The starting design is an antibody Fv that settles into no reliable position on its target, the LysR family transcriptional regulator YiaU from Gammaproteobacteria. All structures and effects described here are computed, not measured, with each predicted complex judged at its interface.

The target sequence: MTKLQLKYRELKIISVIAASENISHAATVLGIAQANVSKYLADFESKVGLKVFDRTTRQLMLTPFGTALLPYINDMLDRNEQLNNFIADYKHEKRGRVTIYAPTGIITYLSKHVIDKIKRYR

The starting Fv: VH: QVQLVQSGAEVKKPGASVKVSCKASGYTFNNYLINWVRQAPRQGLEWMGMIYPNIPEIRYAQKFKDRVTMTRDTSTSTVYMELSSLRSEDTAVYYCARSLPLKNPPDRSDYWGQGTLVTVSS VL: DIVMTQTPLSLSVTPGQPASISCRSSESLLDSYGNNYLYWYLHKPGQPPQLLIYLASDRASGVPDRFSGSGSGTDFTLKISRVEAEDVGVYYCMQIIKLPITFGGGTKVEIK

Co-folded model of the target and the binder:
Amino acid sequence: MTKLQLKYRELKIISVIAASENISHAATVLGIAQANVSKYLADFESKVGLKVFDRTTRQLMLTPFGTALLPYINDMLDRNEQLNNFIADYKHEKRGRVTIYAPTGIITYLSKHVIDKIKRYR
Amino acid sequence: QVQLVQSGAEVKKPGASVKVSCKASGYTFNNYLINWVRQAPRQGLEWMGMIYPNIPEIRYAQKFKDRVTMTRDTSTSTVYMELSSLRSEDTAVYYCARSLPLKNPPDRSDYWGQGTLVTVSS
Amino acid sequence: DIVMTQTPLSLSVTPGQPASISCRSSESLLDSYGNNYLYWYLHKPGQPPQLLIYLASDRASGVPDRFSGSGSGTDFTLKISRVEAEDVGVYYCMQIIKLPITFGGGTKVEIK
Repeated sequence: MTKLQLKYRELKIISVIAASENISHAATVLGIAQANVSKYLADFESKVGLKVFDRTTRQLMLTPFGTALLPYINDMLDRNEQLNNFIADYKHEKRGRVTIYAPTGIITYLSKHVIDKIKRYR
Repeated sequence: QVQLVQSGAEVKKPGASVKVSCKASGYTFNNYLINWVRQAPRQGLEWMGMIYPNIPEIRYAQKFKDRVTMTRDTSTSTVYMELSSLRSEDTAVYYCARSLPLKNPPDRSDYWGQGTLVTVSS
Repeated sequence: DIVMTQTPLSLSVTPGQPASISCRSSESLLDSYGNNYLYWYLHKPGQPPQLLIYLASDRASGVPDRFSGSGSGTDFTLKISRVEAEDVGVYYCMQIIKLPITFGGGTKVEIK
């Protein structure tokens, strides 16, 4: 069984559609044309082989699969955001210079800002 | 049971900043957009912006774009709205509201925080 | 920005009588799937806004059936078949088809 290669953008689109009241609103939040949102959704569903949203009525609703999938998608997106914030905070503190010596620990001196950011995310 | 609980009333001087919190409970925080809406005395409702907590994506009303910052902390299921360079016309009740989503079955109600009065006086 | 115009600005209604509120948008609120992204809210003093109608005509959970919404495109109506004392407050229409989200100016409903 070949593993799916799911891209961040694909996960983001599913998550935004699920949280939005309509595809047009999702397109606005994502900053792209509405036709592209629908295309990406269809491409994702073709890739995974299951429908994420039910389109049999005027309203777009999650399928049982979509409902079960969404927590995994959202967890992955949240961890990506945590990673980005860590990298940004580390670069900011390094520009302000911090000397790190770790005889037995990993980090002896960190700015309060970096430590506070780490605490807030976990 | 879905709840949005906001921080308490604040009195501020012109030029200061205010940061209002909105703690969500009773649902999966990352699955829903949060809107910020305000109402000045004897005025209508005014949309300030929205935050999509999981990625995050943020859209500000143009009127507030240079003075408002929206953030979130997924570990505490809390969103924040900070309004800077306060003026007397910013005196208002500020609400956070969870959007009506595309979930299955559709949630046929939205939910609002209790409101936070911010008073800006000389 | 989509401008939302409500009429009338206020209503004084005898209990048990009908009331009707009009909302007009500067642009169509109808999407390509046939949905009208027009919402109706009731804002009572001391309470947050309460959703009454979504998608122009669908009642939100727990909303009495004396409330009904109708209209399409740019012209929408909220009707209260029999106004009760608990219906007092300011009614707002809201569009979400396009950012920024915008509200009508409100209609104050009072009991005579």

Residues are numbered sequentially along each chain, not by an antibody scheme. Each candidate is built on the running best, initially the starting design, and compared with it.

The first candidate carries heavy-chain N54L, and the predicted effect is strongly positive. With the starting pose uncertain, no contacts can be assigned to the asparagine in CDR-H2. The leucine lies against target Asn74, Leu77 and Asp78, along one face of a helix. A nonpolar side chain plausibly suits that leucine and the carbon atoms of its neighbours better than an amide does. N54L enters the running best.

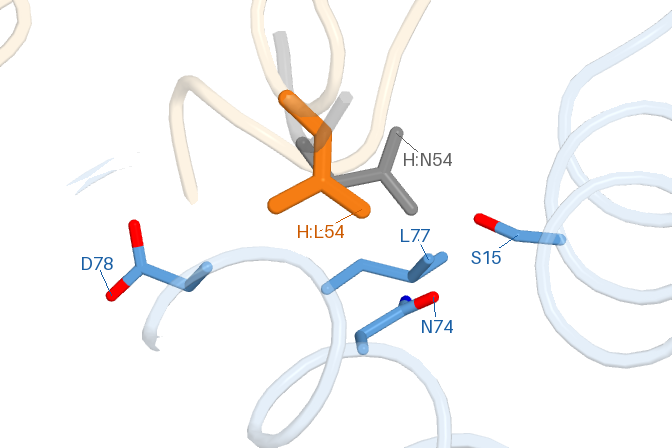
Heavy-chain N54L, with the old side chain in gray, the new one in orange, and target Ser15, Asn74, Leu77 and Asp78 in blue. In every panel, a dashed line is a polar contact in that particular model; the text goes by what most predictions agree on, which may be fewer bonds.

Pairing heavy-chain P101M with light-chain L99D has a strongly negative predicted effect. In CDR-H3, the proline rests on target Ala19, whereas methionine only grazes Ala18. In CDR-L3, the leucine meets target His25 and Thr28, whereas aspartate keeps only Thr28. Heavy-chain Leu102 and Lys103 also lose their backbone hydrogen bonds to target Ser20 and Ala18, and the former leaves target Asn22. A shifted CDR-H3, a charge in place of a nonpolar contact, or both could be responsible. Neither substitution is kept.

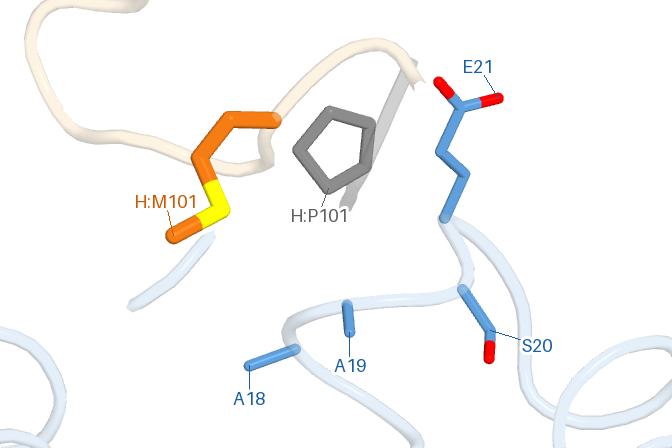
Heavy-chain P101M beside target Ala18, Ala19, Ser20 and Glu21.

For light-chain Y39H, in CDR-L1, the predicted effect is neutral. Histidine preserves the tyrosine's hydrogen bond to target Glu21 but not its packing there. Heavy-chain Leu33 also loses contact with target Ser20, and heavy-chain Lys103 with target Ala18. The polar link may matter more than the size of the ring. Tyrosine stays.

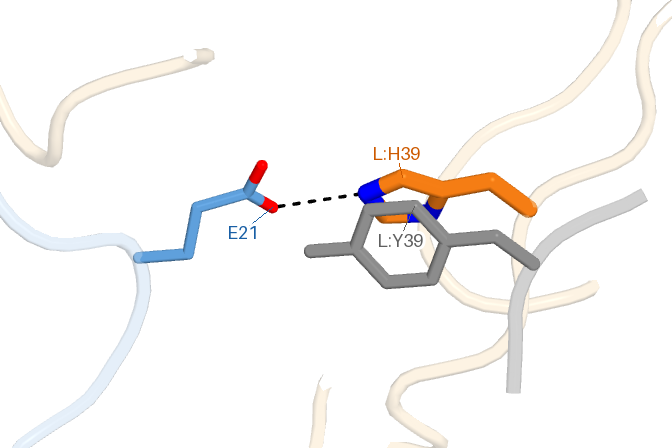
Light-chain Y39H beside target Glu21.

Heavy-chain S99T, in CDR-H3, gives a negative predicted effect. Serine fits against target Glu21, while threonine hardly reaches it, perhaps because its extra methyl group is awkward to accommodate. Heavy-chain Leu102 gains contact with target Ala18, and light-chain Asn35 bonds to the backbone of target Gln59, but these gains evidently do not compensate. Serine is retained.

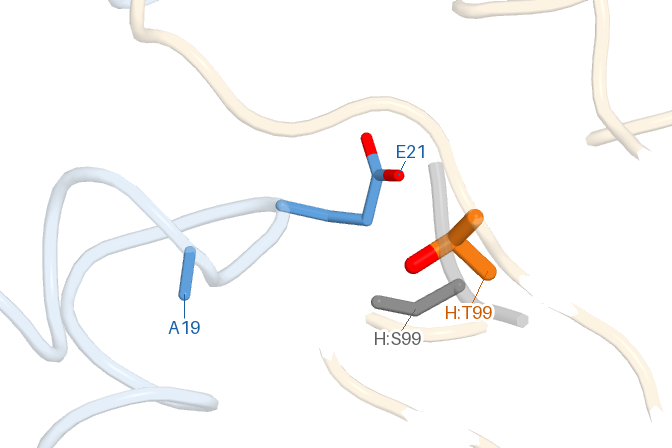
Heavy-chain S99T near target Ala19 and Glu21.

When heavy-chain Y52P and N104G are made together, the predicted effect is strongly negative. The CDR-H2 tyrosine hydrogen-bonds to target Ser15 and covers Ser15, Val16 and Ala19, while the CDR-H3 asparagine touches target Met61. Without them, the Fv can no longer be placed with confidence. Proline removes the aromatic ring and constrains the backbone, and glycine removes a side chain and adds flexibility, so either could be at fault. Both are discarded.

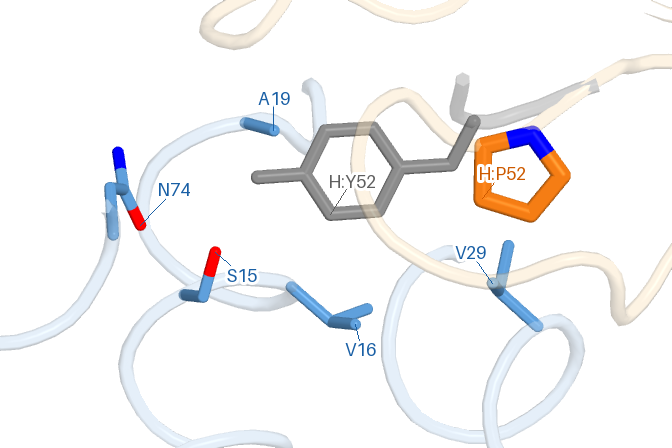
Heavy-chain Y52P, with the variant laid onto the earlier design's pose, among target Ser15, Val16, Ala19, Val29 and Asn74.

The framework substitution light-chain Y54F has essentially no predicted effect. Either ring merely brushes target Gln59, which suggests that the hydroxyl contributes little. A hydrogen bond from heavy-chain Asn30 to target Asp78 disappears without evident cost. The running best is unchanged.

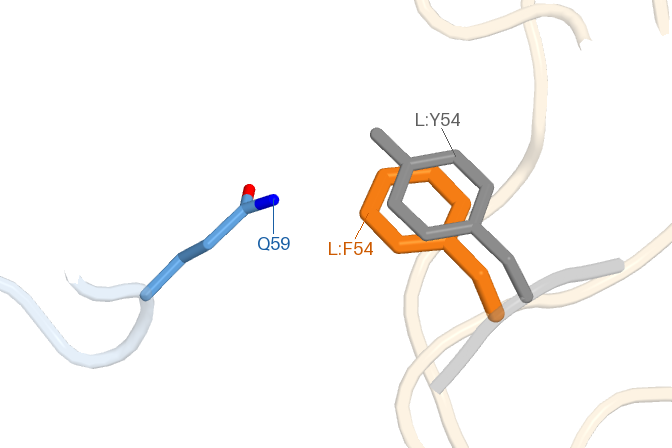
Light-chain Y54F next to target Gln59.

With light-chain S32G, the predicted effect is again neutral. This CDR-L1 serine makes only glancing contact with target Gln34, and glycine has no consistent partner, so there seems to be little to lose. Elsewhere, heavy-chain Leu102 replaces heavy-chain Leu33 against target Ser20, and light-chain Tyr33 leaves target Ile23. The substitution is not carried forward.

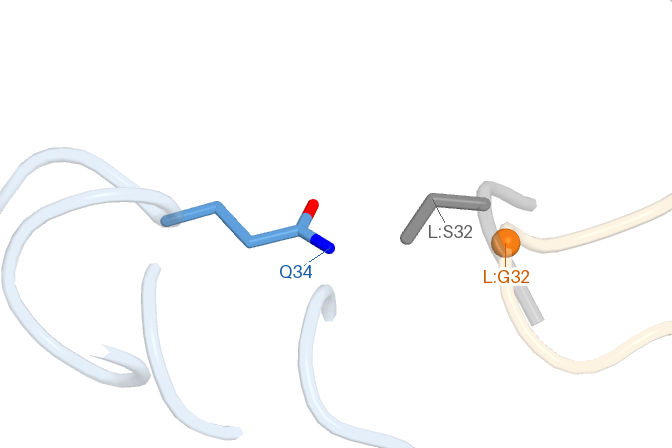
Light-chain S32G near target Gln34.

A candidate combining heavy-chain L54I and light-chain L99W has a negative predicted effect. Isoleucine meets the same target residues as leucine, and tryptophan adds target Val29 to His25 and Thr28. Further contacts form with target Ser15 and His25, although light-chain Tyr39 loses its hydrogen bond to target Glu21. That loss, the altered branching or the bulkier ring might matter, but the contacts do not clearly explain the result. Both leucines remain.

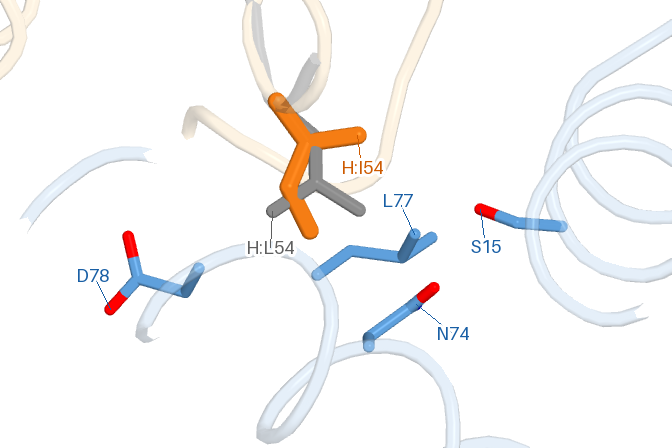
Heavy-chain L54I with target Ser15, Asn74, Leu77 and Asp78.

The predicted effect of light-chain Y37L, in CDR-L1, is positive. Both side chains lean on target Asn22, and the differences appear in the other chain. Heavy-chain Leu33 reaches target Val29, heavy-chain Tyr52 bonds to the backbone of target Ser15, and heavy-chain Arg59 moves its hydrogen bond from the target backbone at Thr28 to Leu30. Contacts of heavy-chain Asn30 and Glu57 with target Asp78 and Lys12 are lost. The smaller residue may let the whole Fv seat itself differently. Y37L joins the running best.

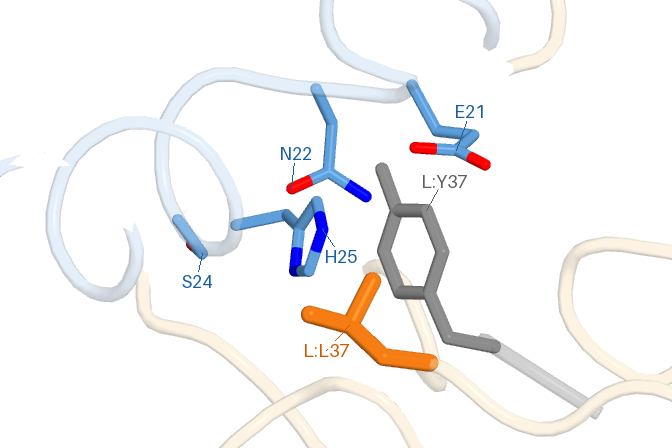
Light-chain Y37L among target Glu21, Asn22, Ser24 and His25.

Heavy-chain P101S and K103L, both in CDR-H3, together have a positive predicted effect. In this background the proline has no stable contact, whereas serine sits against target Ala19. The lysine only skims target Met61 and Leu62, whereas leucine settles on Leu70. Between them, heavy-chain Leu102 gains a backbone hydrogen bond with target Ala18 and contact with target Leu62, although heavy-chain Tyr52 and Ser99 lose bonds to the target backbone. The loop appears to fit this nonpolar patch better, but neither substitution can be credited alone. Both are carried forward.

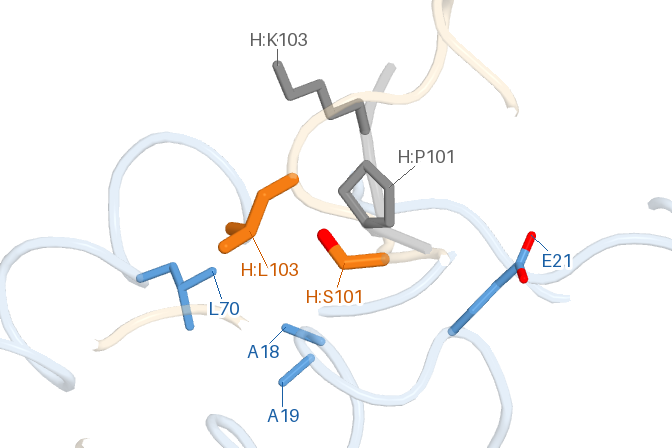
Heavy-chain K103L and P101S, with the old binder laid onto the new pose, near target Ala18, Ala19, Glu21 and Leu70.

For heavy-chain L33I with E57L, the predicted effect is positive. In CDR-H1, isoleucine keeps the leucine's contact with target Ala19 but gives up Ser20 and Val29. In CDR-H2, the glutamate forms a salt bridge with target Lys12 and touches Val29, while its replacement lies across target Val16 and Val29. Covering these valines may be worth more than an ion pair that competes with water, though the pairing of substitutions leaves this unproven. The running best takes both.

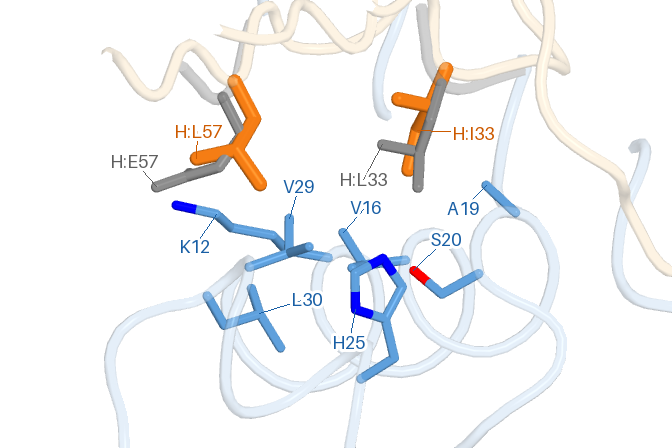
Heavy-chain L33I and E57L with target residues including Lys12, Val16, Ala19, Ser20 and Val29.

Combining heavy-chain L100M and L103S produces no appreciable predicted effect. The first leucine rests on target Glu21 and the second on target Ala18 and Leu70. Methionine makes only light contact with target Ala19 and Glu21, as does serine with target Ala18, Leu62 and Leu70. The contacts do not explain why this looser fit costs so little. The leucines stay.

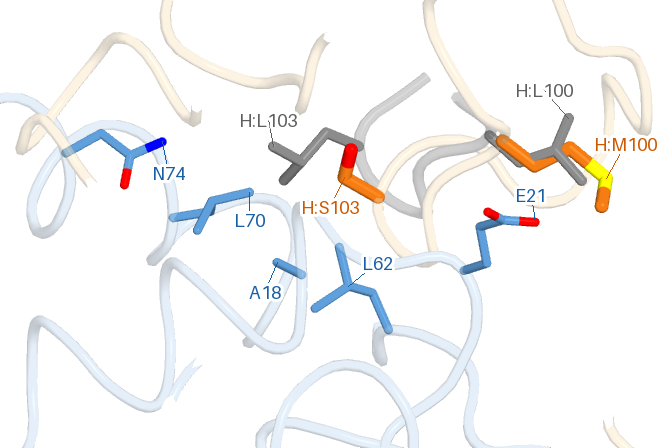
Heavy-chain L103S and L100M near target Ala18, Glu21, Leu62, Leu70 and Asn74.

Heavy-chain R108K, in CDR-H3, is neutral in its predicted effect. Arginine forms a salt bridge with target Glu21, whereas lysine, despite its like charge, just brushes target Gln59. Heavy-chain Leu103 also loses target Ala18. The salt bridge thus seems dispensable here, but the running best keeps arginine.

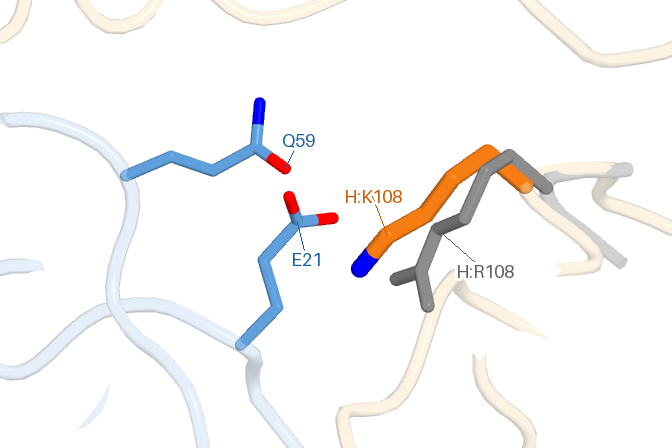
Heavy-chain R108K with target Glu21 and Gln59.

With heavy-chain L54F and L57D, the predicted effect is strongly negative. Phenylalanine retains the contacts with target Asn74, Leu77 and Asp78, while aspartate exchanges target Val16 and Val29 for a salt bridge with Lys12. Contacts appear at target Ser15, Ala19 and Val29, but heavy-chain Ser101 and Arg108 lose their polar links to target Glu21, and heavy-chain Leu103 leaves target Ala18. The result fits a preference for a nonpolar residue at heavy-chain position 57, although the larger ring could also be responsible. Neither is kept.

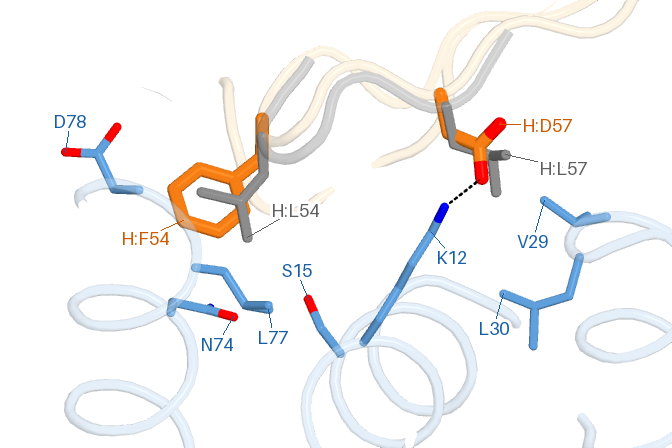
Heavy-chain L54F and L57D with target residues including Lys12, Val29, Asn74, Leu77 and Asp78.

Light-chain I96L, in CDR-L3, has a negligible predicted effect. Both isomers lie against target His25 and hydrogen-bond to it through their backbone, an interaction that need not depend on side-chain branching. Isoleucine remains.

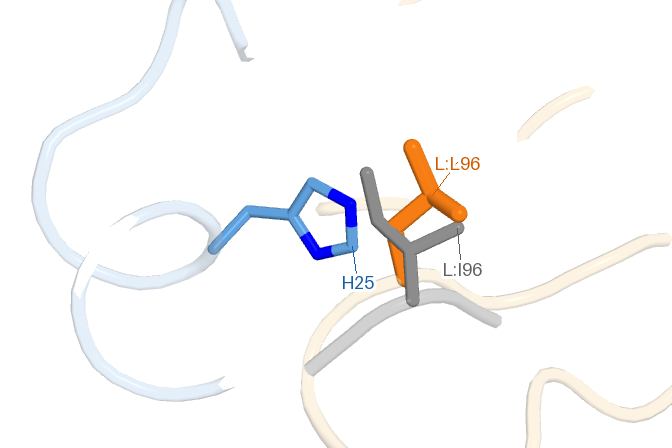
Light-chain I96L beside target His25.

When heavy-chain I33Y accompanies L100P, the predicted effect is neutral. Tyrosine extends the isoleucine's contact from target Ala19 to Ser20 and Val29 and hydrogen-bonds to Ser20, while proline meets target Glu21 as leucine does. The added contacts may be worth little, or the substitutions may offset each other. Neither is adopted.

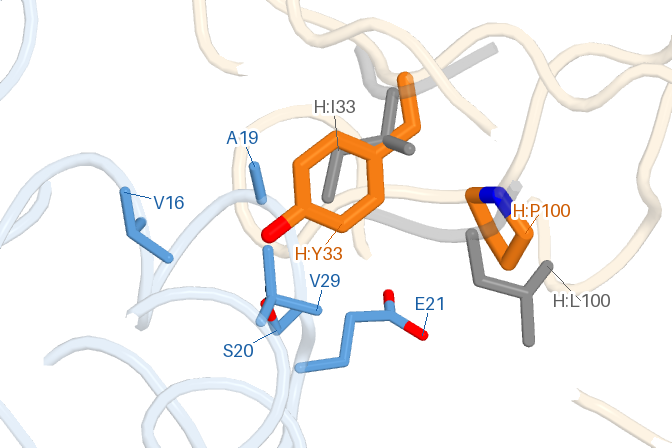
Heavy-chain I33Y and L100P among target Val16, Ala19, Ser20, Glu21 and Val29.

The best design overall carries heavy-chain L33I, N54L, E57L, P101S and K103L with light-chain Y37L. Relative to the start, the predicted effect is strongly positive, and the interface is modelled with confidence.

Its sequence: VH: QVQLVQSGAEVKKPGASVKVSCKASGYTFNNYIINWVRQAPRQGLEWMGMIYPLIPLIRYAQKFKDRVTMTRDTSTSTVYMELSSLRSEDTAVYYCARSLSLLNPPDRSDYWGQGTLVTVSS VL: DIVMTQTPLSLSVTPGQPASISCRSSESLLDSYGNNLLYWYLHKPGQPPQLLIYLASDRASGVPDRFSGSGSGTDFTLKISRVEAEDVGVYYCMQIIKLPITFGGGTKVEIK

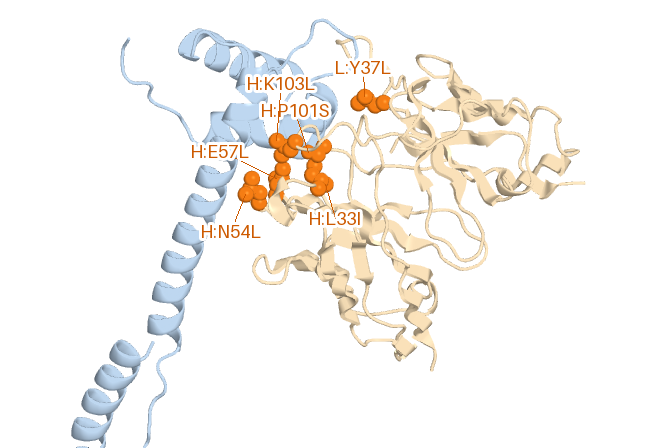
The whole final complex, with the target in pale blue, the binder in pale orange and the side chains that differ from the start as orange spheres.

Against YiaU, the predictions favor a largely nonpolar CDR-H2. The clearest case is leucine at heavy-chain position 54, facing target Asn74, Leu77 and Asp78. Paired substitutions also support heavy-chain Tyr52 over target Ser15, Val16 and Ala19, and heavy-chain Leu57 across target Val16 and Val29. In CDR-H3, they favor small serines at heavy-chain positions 99 and 101, with heavy-chain Leu102 bonded to the backbone of target Ala18 and nestled among target Phe53, Leu60 and Leu62. Heavy-chain Leu103 reaches target Leu70, though this position, like heavy-chain 33, 100 and 108, appears tolerant. The light chain fares better with leucine than tyrosine at position 37, against target Asn22, and supplies hydrogen bonds from its Asp31, Tyr33 and CDR-L3 backbone.

The predictions disfavor threonine at heavy-chain position 99. With less certainty, because they are tested in pairs, they also disfavor acids at heavy-chain 57, isoleucine or phenylalanine at 54, proline at 52, methionine at 101 and glycine at 104, as well as aspartate or tryptophan at light-chain 99. Overall, they favor well-fitted nonpolar side chains on the target's helices over added bulk or salt bridges.